User: The target is a WYL domain-containing protein.

Target sequence: MRQIKEFFWRRGLKQALPSRHLLRTSDPKVTVLTSNHALVEVVKEYFTAVDFIYFENMRRPKGEILKTYHLYKDDISLRGEPKRFIPDPGDNHIILNLENDSPNLTWYWYARSYDIRVDLCGIYENADLSITNPNISLKEQLAMLKNMLKVMTTNE

Starting nanobody, numbered sequentially along the chain: QLQLVESGGGLVQAGGSMRLSCAASRNIEFLDVGWHRQAPGKQRELVAKILSRWQHYADSVKGRFTISRDNTKNTVYLQMNSLKVEDTAVYYCAAYDFLEKSTYWGQGTQVTVSS

Co-folded model of the target and the binder:
Amino acid sequence: MRQIKEFFWRRGLKQALPSRHLLRTSDPKVTVLTSNHALVEVVKEYFTAVDFIYFENMRRPKGEILKTYHLYKDDISLRGEPKRFIPDPGDNHIILNLENDSPNLTWYWYARSYDIRVDLCGIYENADLSITNPNISLKEQLAMLKNMLKVMTTNE
Amino acid sequence: QLQLVESGGGLVQAGGSMRLSCAASRNIEFLDVGWHRQAPGKQRELVAKILSRWQHYADSVKGRFTISRDNTKNTVYLQMNSLKVEDTAVYYCAAYDFLEKSTYWGQGTQVTVSS
Repeated sequence: MRQIKEFFWRRGLKQALPSRHLLRTSDPKVTVLTSNHALVEVVKEYFTAVDFIYFENMRRPKGEILKTYHLYKDDISLRGEPKRFIPDPGDNHIILNLENDSPNLTWYWYARSYDIRVDLCGIYENADLSITNPNISLKEQLAMLKNMLKVMTTNE
Repeated sequence: QLQLVESGGGLVQAGGSMRLSCAASRNIEFLDVGWHRQAPGKQRELVAKILSRWQHYADSVKGRFTISRDNTKNTVYLQMNSLKVEDTAVYYCAAYDFLEKSTYWGQGTQVTVSS
């Protein structure tokens, strides 16, 4: 089972569209991949426009209202793809991975077309920016990210 | 703290190619590493820089120069193709460490392009 999932997400990442590298601002729209809702409020301290794609490690409870960007296990195929229609969040400036587990939950969204791919968890080798020092907090990682984005958008 | 050692400079004919290397004394993962150049009588100017997989080039070198890095060797490279006489300068490696918030400079290497 895990080896089959690894085959699919490795293939999916190989087929990922290249990053566009067209970032024009140090306060871009950020789409966050996470299964930890507490991290959302921390990210919002650093970026004005933040969307989230949430992953729940359980099946959808009976009676739970369908939310577009809230994915339960039964929303995700064995290949790691959505089993229902989910539109792209729009703008697609930055994808920010905050999920520590293997890529089997998040690779589909991570492989979409973005200006910049950022991984703060060290699970993606093809990130444009990777900030994975175990001795710094999430707030420190986000502060470093803001500084890096400023460098990337400044014309000297 | 951080030492940068440039190599690979020298004399080359116009239209030729040359590769510069910048060896860092430690891991370059969180470094914004760049090449600057200074021609006689001119101000030092940015040529190219690399941060992780993101690259930036001055307009005057786009399409001719390529910056790259090898994290296993703690080394950043500048491949210079289609060289012009106006590329003649001392080339300096510089690095900004986002963790330490400090800037470091190498000693420079001379590149001379003859017609």

All structures and outcomes here are computed predictions, not measurements.

Is tyrosine in place of the binder's Phe30 a gain-of-affinity swap?

Expert: No, it reduces predicted affinity. Phe30 rests against target Ser130, while the tyrosine variant has no reliable pose, so contacts cannot explain the cost of the added hydroxyl. The starting design remains the template, the best so far, on which each step builds.

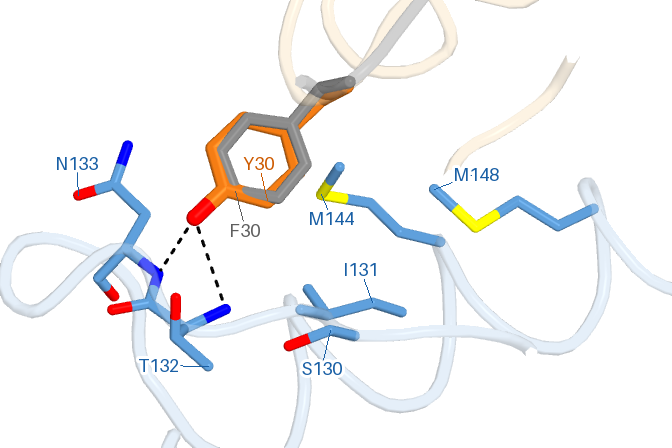
Tyrosine (orange) in place of binder Phe30 (gray), with target residues in blue, including Ser130, Ile131, Asn133 and Met144. Here and below, any dashes link polar atoms that lie close in one sampled model; the text counts only contacts that most of the models share.

User: True or false: tryptophan in place of Phe98 would cost the binder some binding.

Expert: True, much of the predicted binding is lost. Phe98, in CDR3, lies against target Met144, Asn147, Met148 and Val151, a mostly nonpolar helical surface. The tryptophan variant cannot be placed with confidence, perhaps because the larger ring does not fit. The template keeps Phe98.

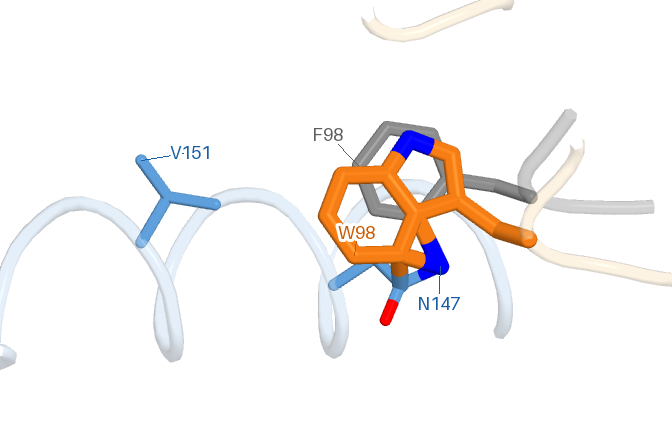
Tryptophan in place of binder Phe98, with target Asn147 and Val151 and the old binder overlaid on the new pose.

User: Report the expected outcome of tyrosine in place of binder Leu51, relative to the template.

Expert: Binding is likely to be greatly impaired. Leu51, in CDR2, nestles against target Leu129, Met148 and Met152. The variant's pose is uncertain, but a bulky ring with a polar tip plausibly suits this greasy patch poorly. Leu51 stays.

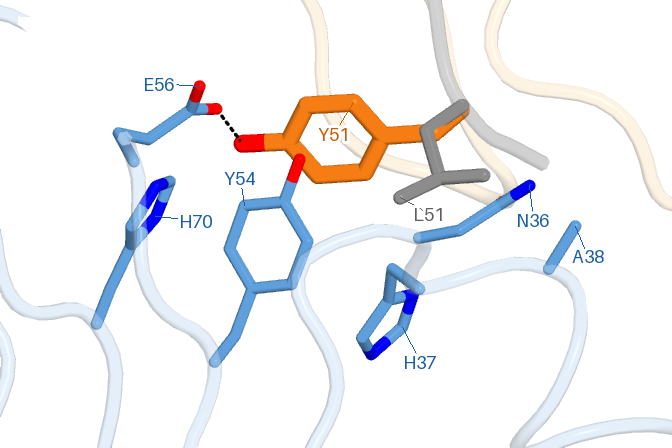
Tyrosine in place of binder Leu51, with target Asn36, His37 and Tyr54 and the old binder overlaid on the new pose.

User: Is phenylalanine in place of binder Trp54 an improvement or a regression?

Expert: A large regression in predicted binding. Trp54, in CDR2, touches target His21, Ile116 and Met152, and no dependable pose emerges with phenylalanine. The smaller ring may cover this surface less well. The template is unchanged.

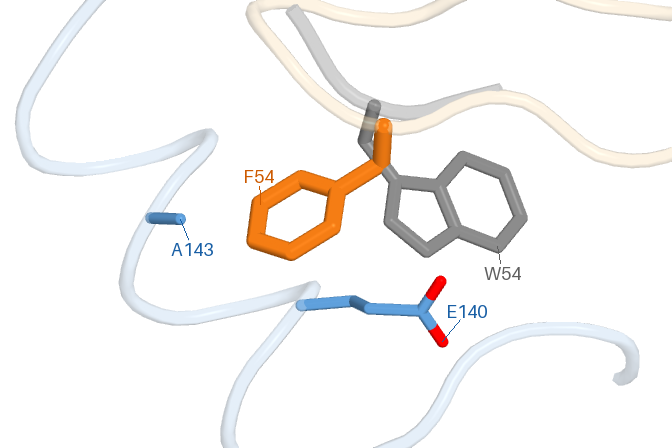
Phenylalanine in place of binder Trp54, with target Glu140 and Ala143 and the old binder overlaid on the new pose.

User: Would tyrosine in place of binder Phe98 be an affinity-maturing swap?

Expert: No, it sharply erodes predicted affinity. Phenylalanine's fit against the target helix gives way to an uncertain pose. Tyrosine adds only a hydroxyl, so the extra length or the cost of burying a polar group may be responsible. Phe98 stays.

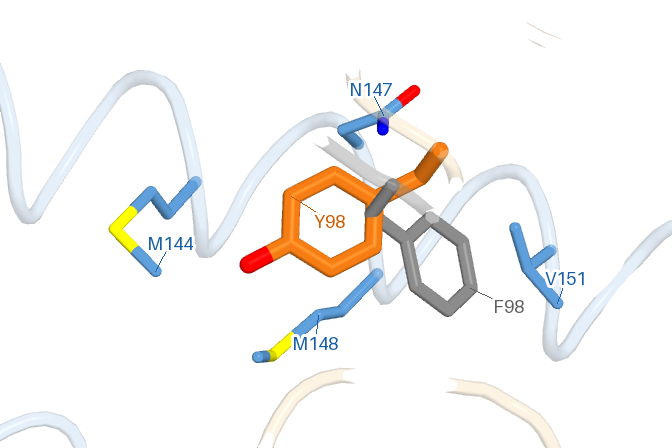
Tyrosine in place of binder Phe98, with target Met144, Asn147, Met148 and Val151 and the old binder overlaid on the new pose.

User: Is leucine in place of binder Asp32 a gain-of-affinity swap?

Expert: Yes, predicted affinity improves. Both residues at this CDR1 position touch target Val151, but leucine offers it a hydrocarbon surface, probably avoiding the cost of stripping water from a charge. Binder Lys49 also gains a hydrogen bond to the backbone of that valine. Leu32 joins the template.

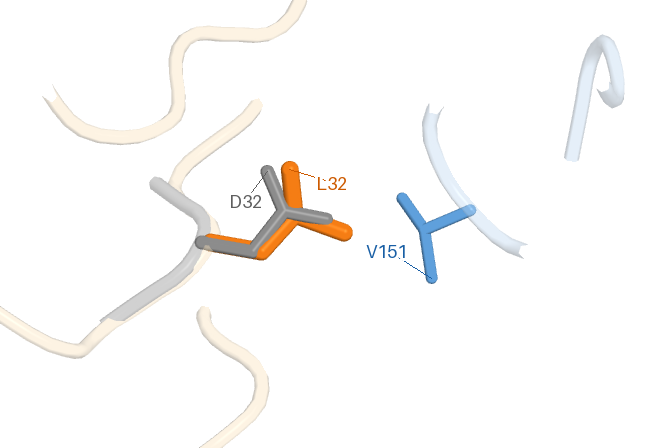
Leucine in place of binder Asp32, with target Val151.

User: True or false: leucine in place of Phe98 would cost the binder some binding.

Expert: False; predicted binding is retained. Leucine keeps contact with target Asn147, Met148 and Val151, loses Met144, and hydrogen-bonds to Asn147 through its own backbone. Elsewhere, binder Tyr96 now meets target Val151, while binder His56 loses a hydrogen bond to target Asn155. An aromatic ring seems unnecessary here, but with no clear gain the template keeps Phe98.

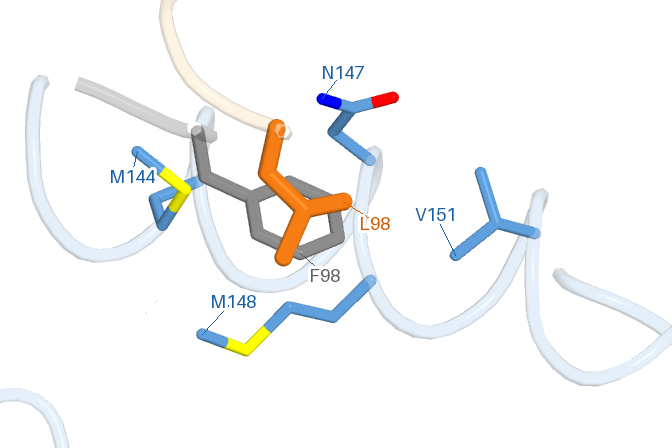
Leucine in place of binder Phe98, with target Met144, Asn147, Met148 and Val151.

User: What is the expected outcome of glycine in place of binder Ser52?

Expert: Binding is likely to be greatly improved over the template. Ser52, in CDR2, hydrogen-bonds to the backbone of target Asp128 and touches Leu129. Glycine only grazes Asp128, and the bond from binder His56 to target Asn155 disappears too. These losses do not explain the gain; possibly glycine lets the loop adopt a more favorable shape. The template now carries Leu32 and Gly52.

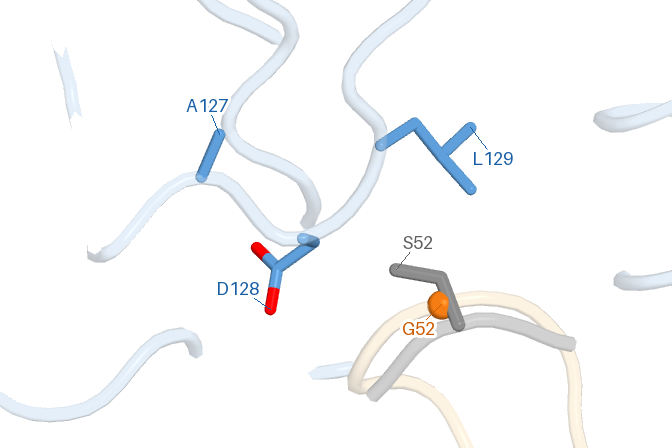
Glycine in place of binder Ser52, with target Ala127, Asp128 and Leu129.

User: On this template, is phenylalanine in place of binder Trp54 an improvement or a regression?

Expert: Again a large predicted regression. Tryptophan here lies against target His21 and Met152, and phenylalanine reaches both as well as Ile116. The contacts alone do not account for the drop, though the broader tryptophan ring may fill the site better. Trp54 stays.

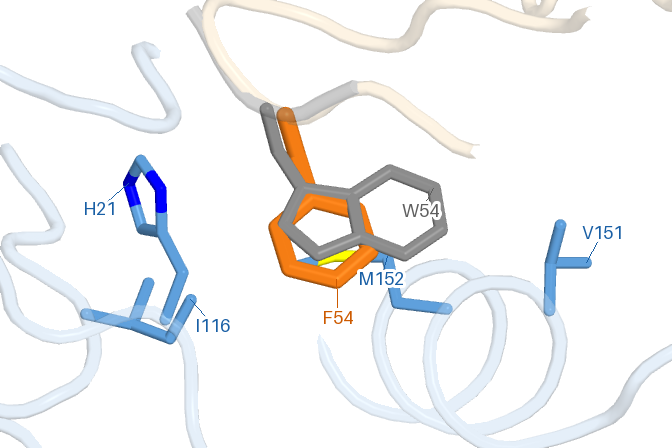
Phenylalanine in place of binder Trp54, with target His21, Ile116, Val151 and Met152.

User: Would glutamate in place of binder Trp54 mature affinity?

Expert: No, modelled affinity falls steeply. Glutamate hydrogen-bonds to target His21 and touches Ile116, Asp128 and Leu129, but it gives up Met152 and brings a negative charge close to Asp128. Binder Lys49 gains contact with target Met152 and a bond to the Thr154 backbone, binder His56 bonds to target Asn155, and binder Phe30 leaves target Met144. Repulsion and the missing ring probably outweigh the new bonds, and the swap is dropped.

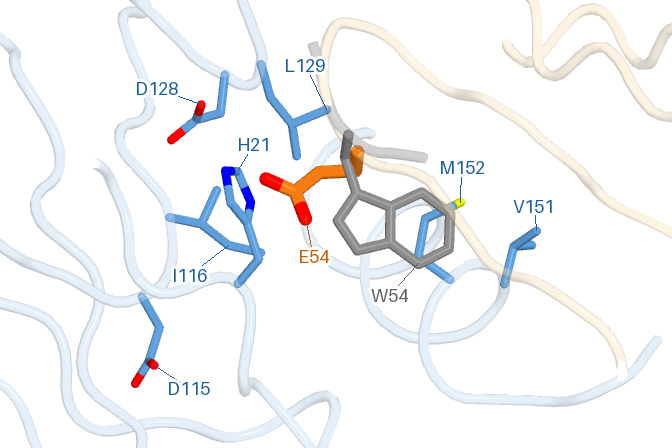
Glutamate in place of binder Trp54, with target His21, Ile116, Asp128, Leu129 and Met152.

User: Is lysine in place of binder Arg53 a gain-of-affinity swap?

Expert: No, predicted affinity is about unchanged. Arg53, in CDR2, hydrogen-bonds to the backbones of target Glu125 and Ala127. Lysine loses those bonds but still lies along target Asn126, Ala127 and Asp128 and keeps the backbone-to-backbone bond with Asp128. This suggests that the bonds from arginine's side chain are dispensable. The template keeps Arg53.

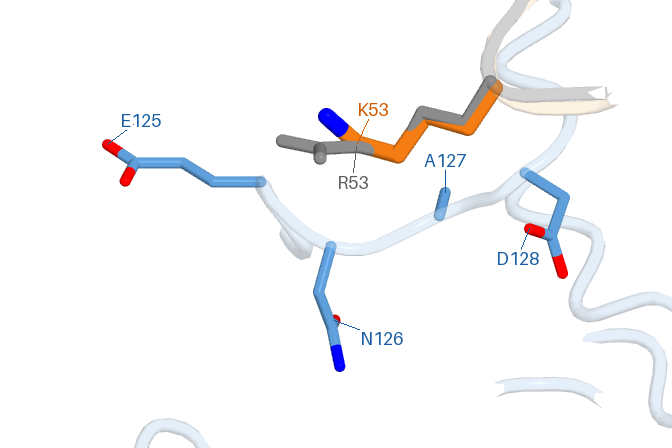
Lysine in place of binder Arg53, with target Glu125, Asn126, Ala127 and Asp128.

User: True or false: isoleucine in place of Leu51 would cost the binder some binding.

Expert: False; computed binding holds about level. Isoleucine keeps leucine's contacts with target Leu129 and Met148 and adds Val151. The patch appears to accept either shape of a similarly sized nonpolar side chain. This step leaves the template as it is.

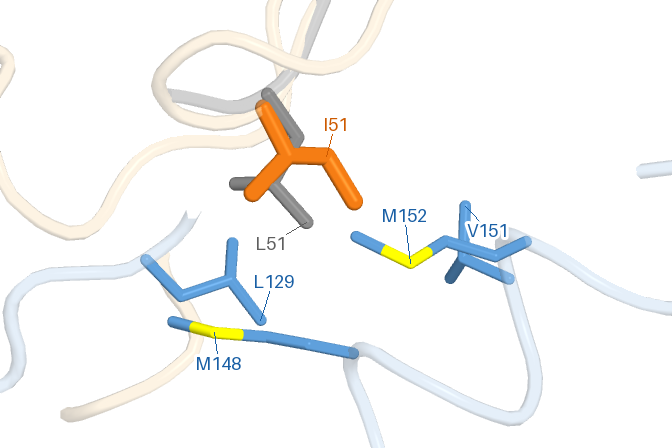
Isoleucine in place of binder Leu51, with target Leu129, Met148, Val151 and Met152.

User: Report the expected outcome of lysine in place of binder Leu51.

Expert: Binding is likely to be far weaker than the template's. Leucine sits against target Leu129 and Met148, whereas the lysine variant has no trustworthy pose. A charge is probably costly among these nonpolar neighbors, so Leu51 stays.

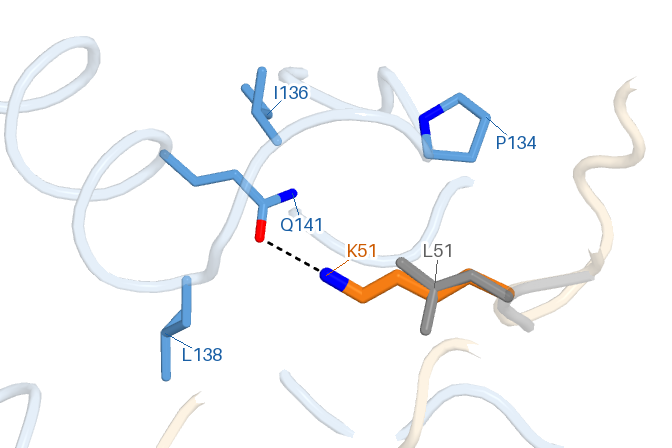
Lysine in place of binder Leu51, with target Pro134, Ile136, Leu138 and Gln141 and the old binder overlaid on the new pose.

User: Is tyrosine in place of binder Trp54 an improvement or a regression?

Expert: A large regression in modelled binding. Tyrosine keeps the contacts with target His21 and Met152 and adds a hydrogen bond to the Met152 backbone, while binder Phe98 gains target Met144. The contacts leave the loss unexplained, but as with phenylalanine, a single ring seems a poor substitute. The template keeps Trp54.

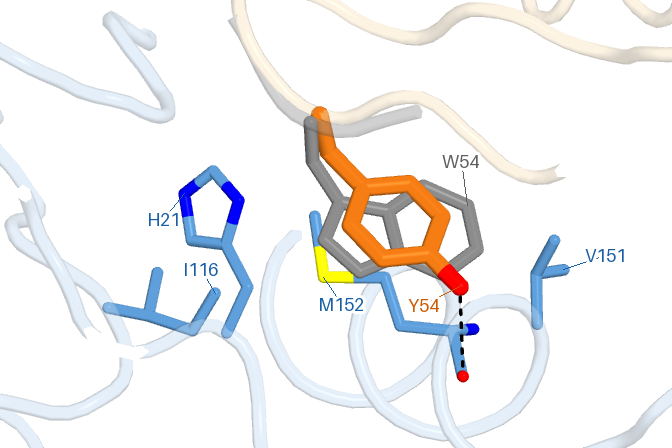
Tyrosine in place of binder Trp54, with target His21, Ile116, Val151 and Met152.

User: Would glycine in place of binder Phe30 count as affinity-maturing?

Expert: No, predicted affinity stays about flat. In this template Phe30, in CDR1, leans on target Ile131, Asn133 and Met144, while glycine merely brushes Met148. The ring apparently adds little overall, even though tyrosine here weakens the starting design's predicted binding. Phe30 stays.

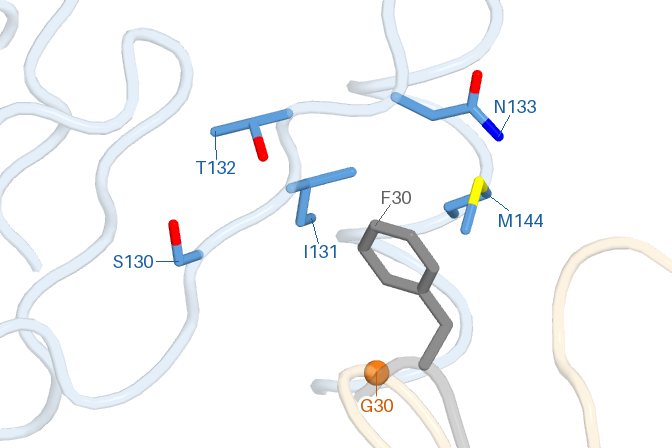
Glycine in place of binder Phe30, with target Ser130, Ile131, Thr132, Asn133 and Met144.

User: Is asparagine in place of binder Trp54 a gain-of-affinity swap?

Expert: No, it greatly reduces predicted affinity. Asparagine still touches target Met152 and trades tryptophan's packing against target His21 for a hydrogen bond. A small polar group probably cannot replace the broad ring surface. The template is unchanged.

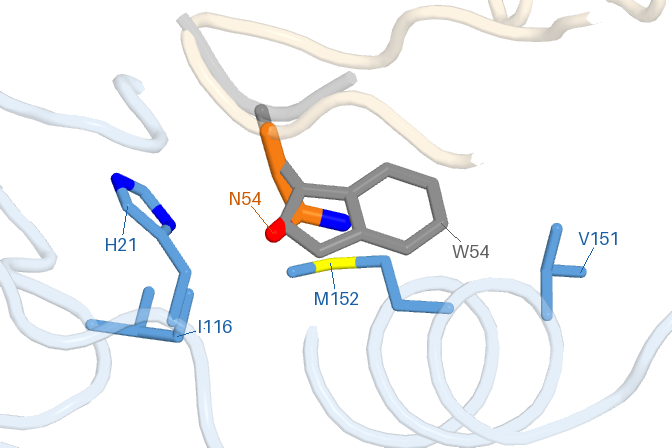
Asparagine in place of binder Trp54, with target His21, Ile116, Val151 and Met152.

User: Which design ranks best overall?

Expert: The one with leucine in place of Asp32 and glycine in place of Ser52. Its predicted binding is far better than the starting design's, and its interface is modelled with moderate confidence.

Final sequence: QLQLVESGGGLVQAGGSMRLSCAASRNIEFLLVGWHRQAPGKQRELVAKILGRWQHYADSVKGRFTISRDNTKNTVYLQMNSLKVEDTAVYYCAAYDFLEKSTYWGQGTQVTVSS

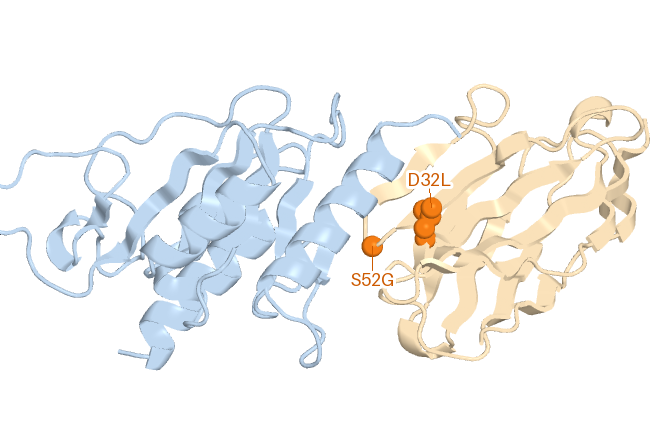
The whole final complex, with the target pale blue, the binder pale orange and the side chains that differ from the start as orange spheres.

User: What does this target want from a binder?

Expert: The predictions favor nonpolar side chains against the target's helical Met148, Val151 and Met152 and the nearby Leu129. On the binder, that means leucine over aspartate at 32, leucine or isoleucine at 51, and phenylalanine or leucine at 98. Position 54, against target His21 and Met152, strongly favors tryptophan over every alternative tried.

Along the target loop ending at Asp128, they favor glycine at binder position 52 and accept arginine or lysine at 53, either of which keeps the backbone bond. Binder Lys49 bonds to the backbone of target Val151, though no step tests its importance, and binder position 30 can do without its ring.

The predictions argue against tyrosine at binder positions 30, 51 and 98, tryptophan at 98, lysine at 51, and trading Trp54 for a smaller ring or a polar or acidic side chain, even one that adds a hydrogen bond.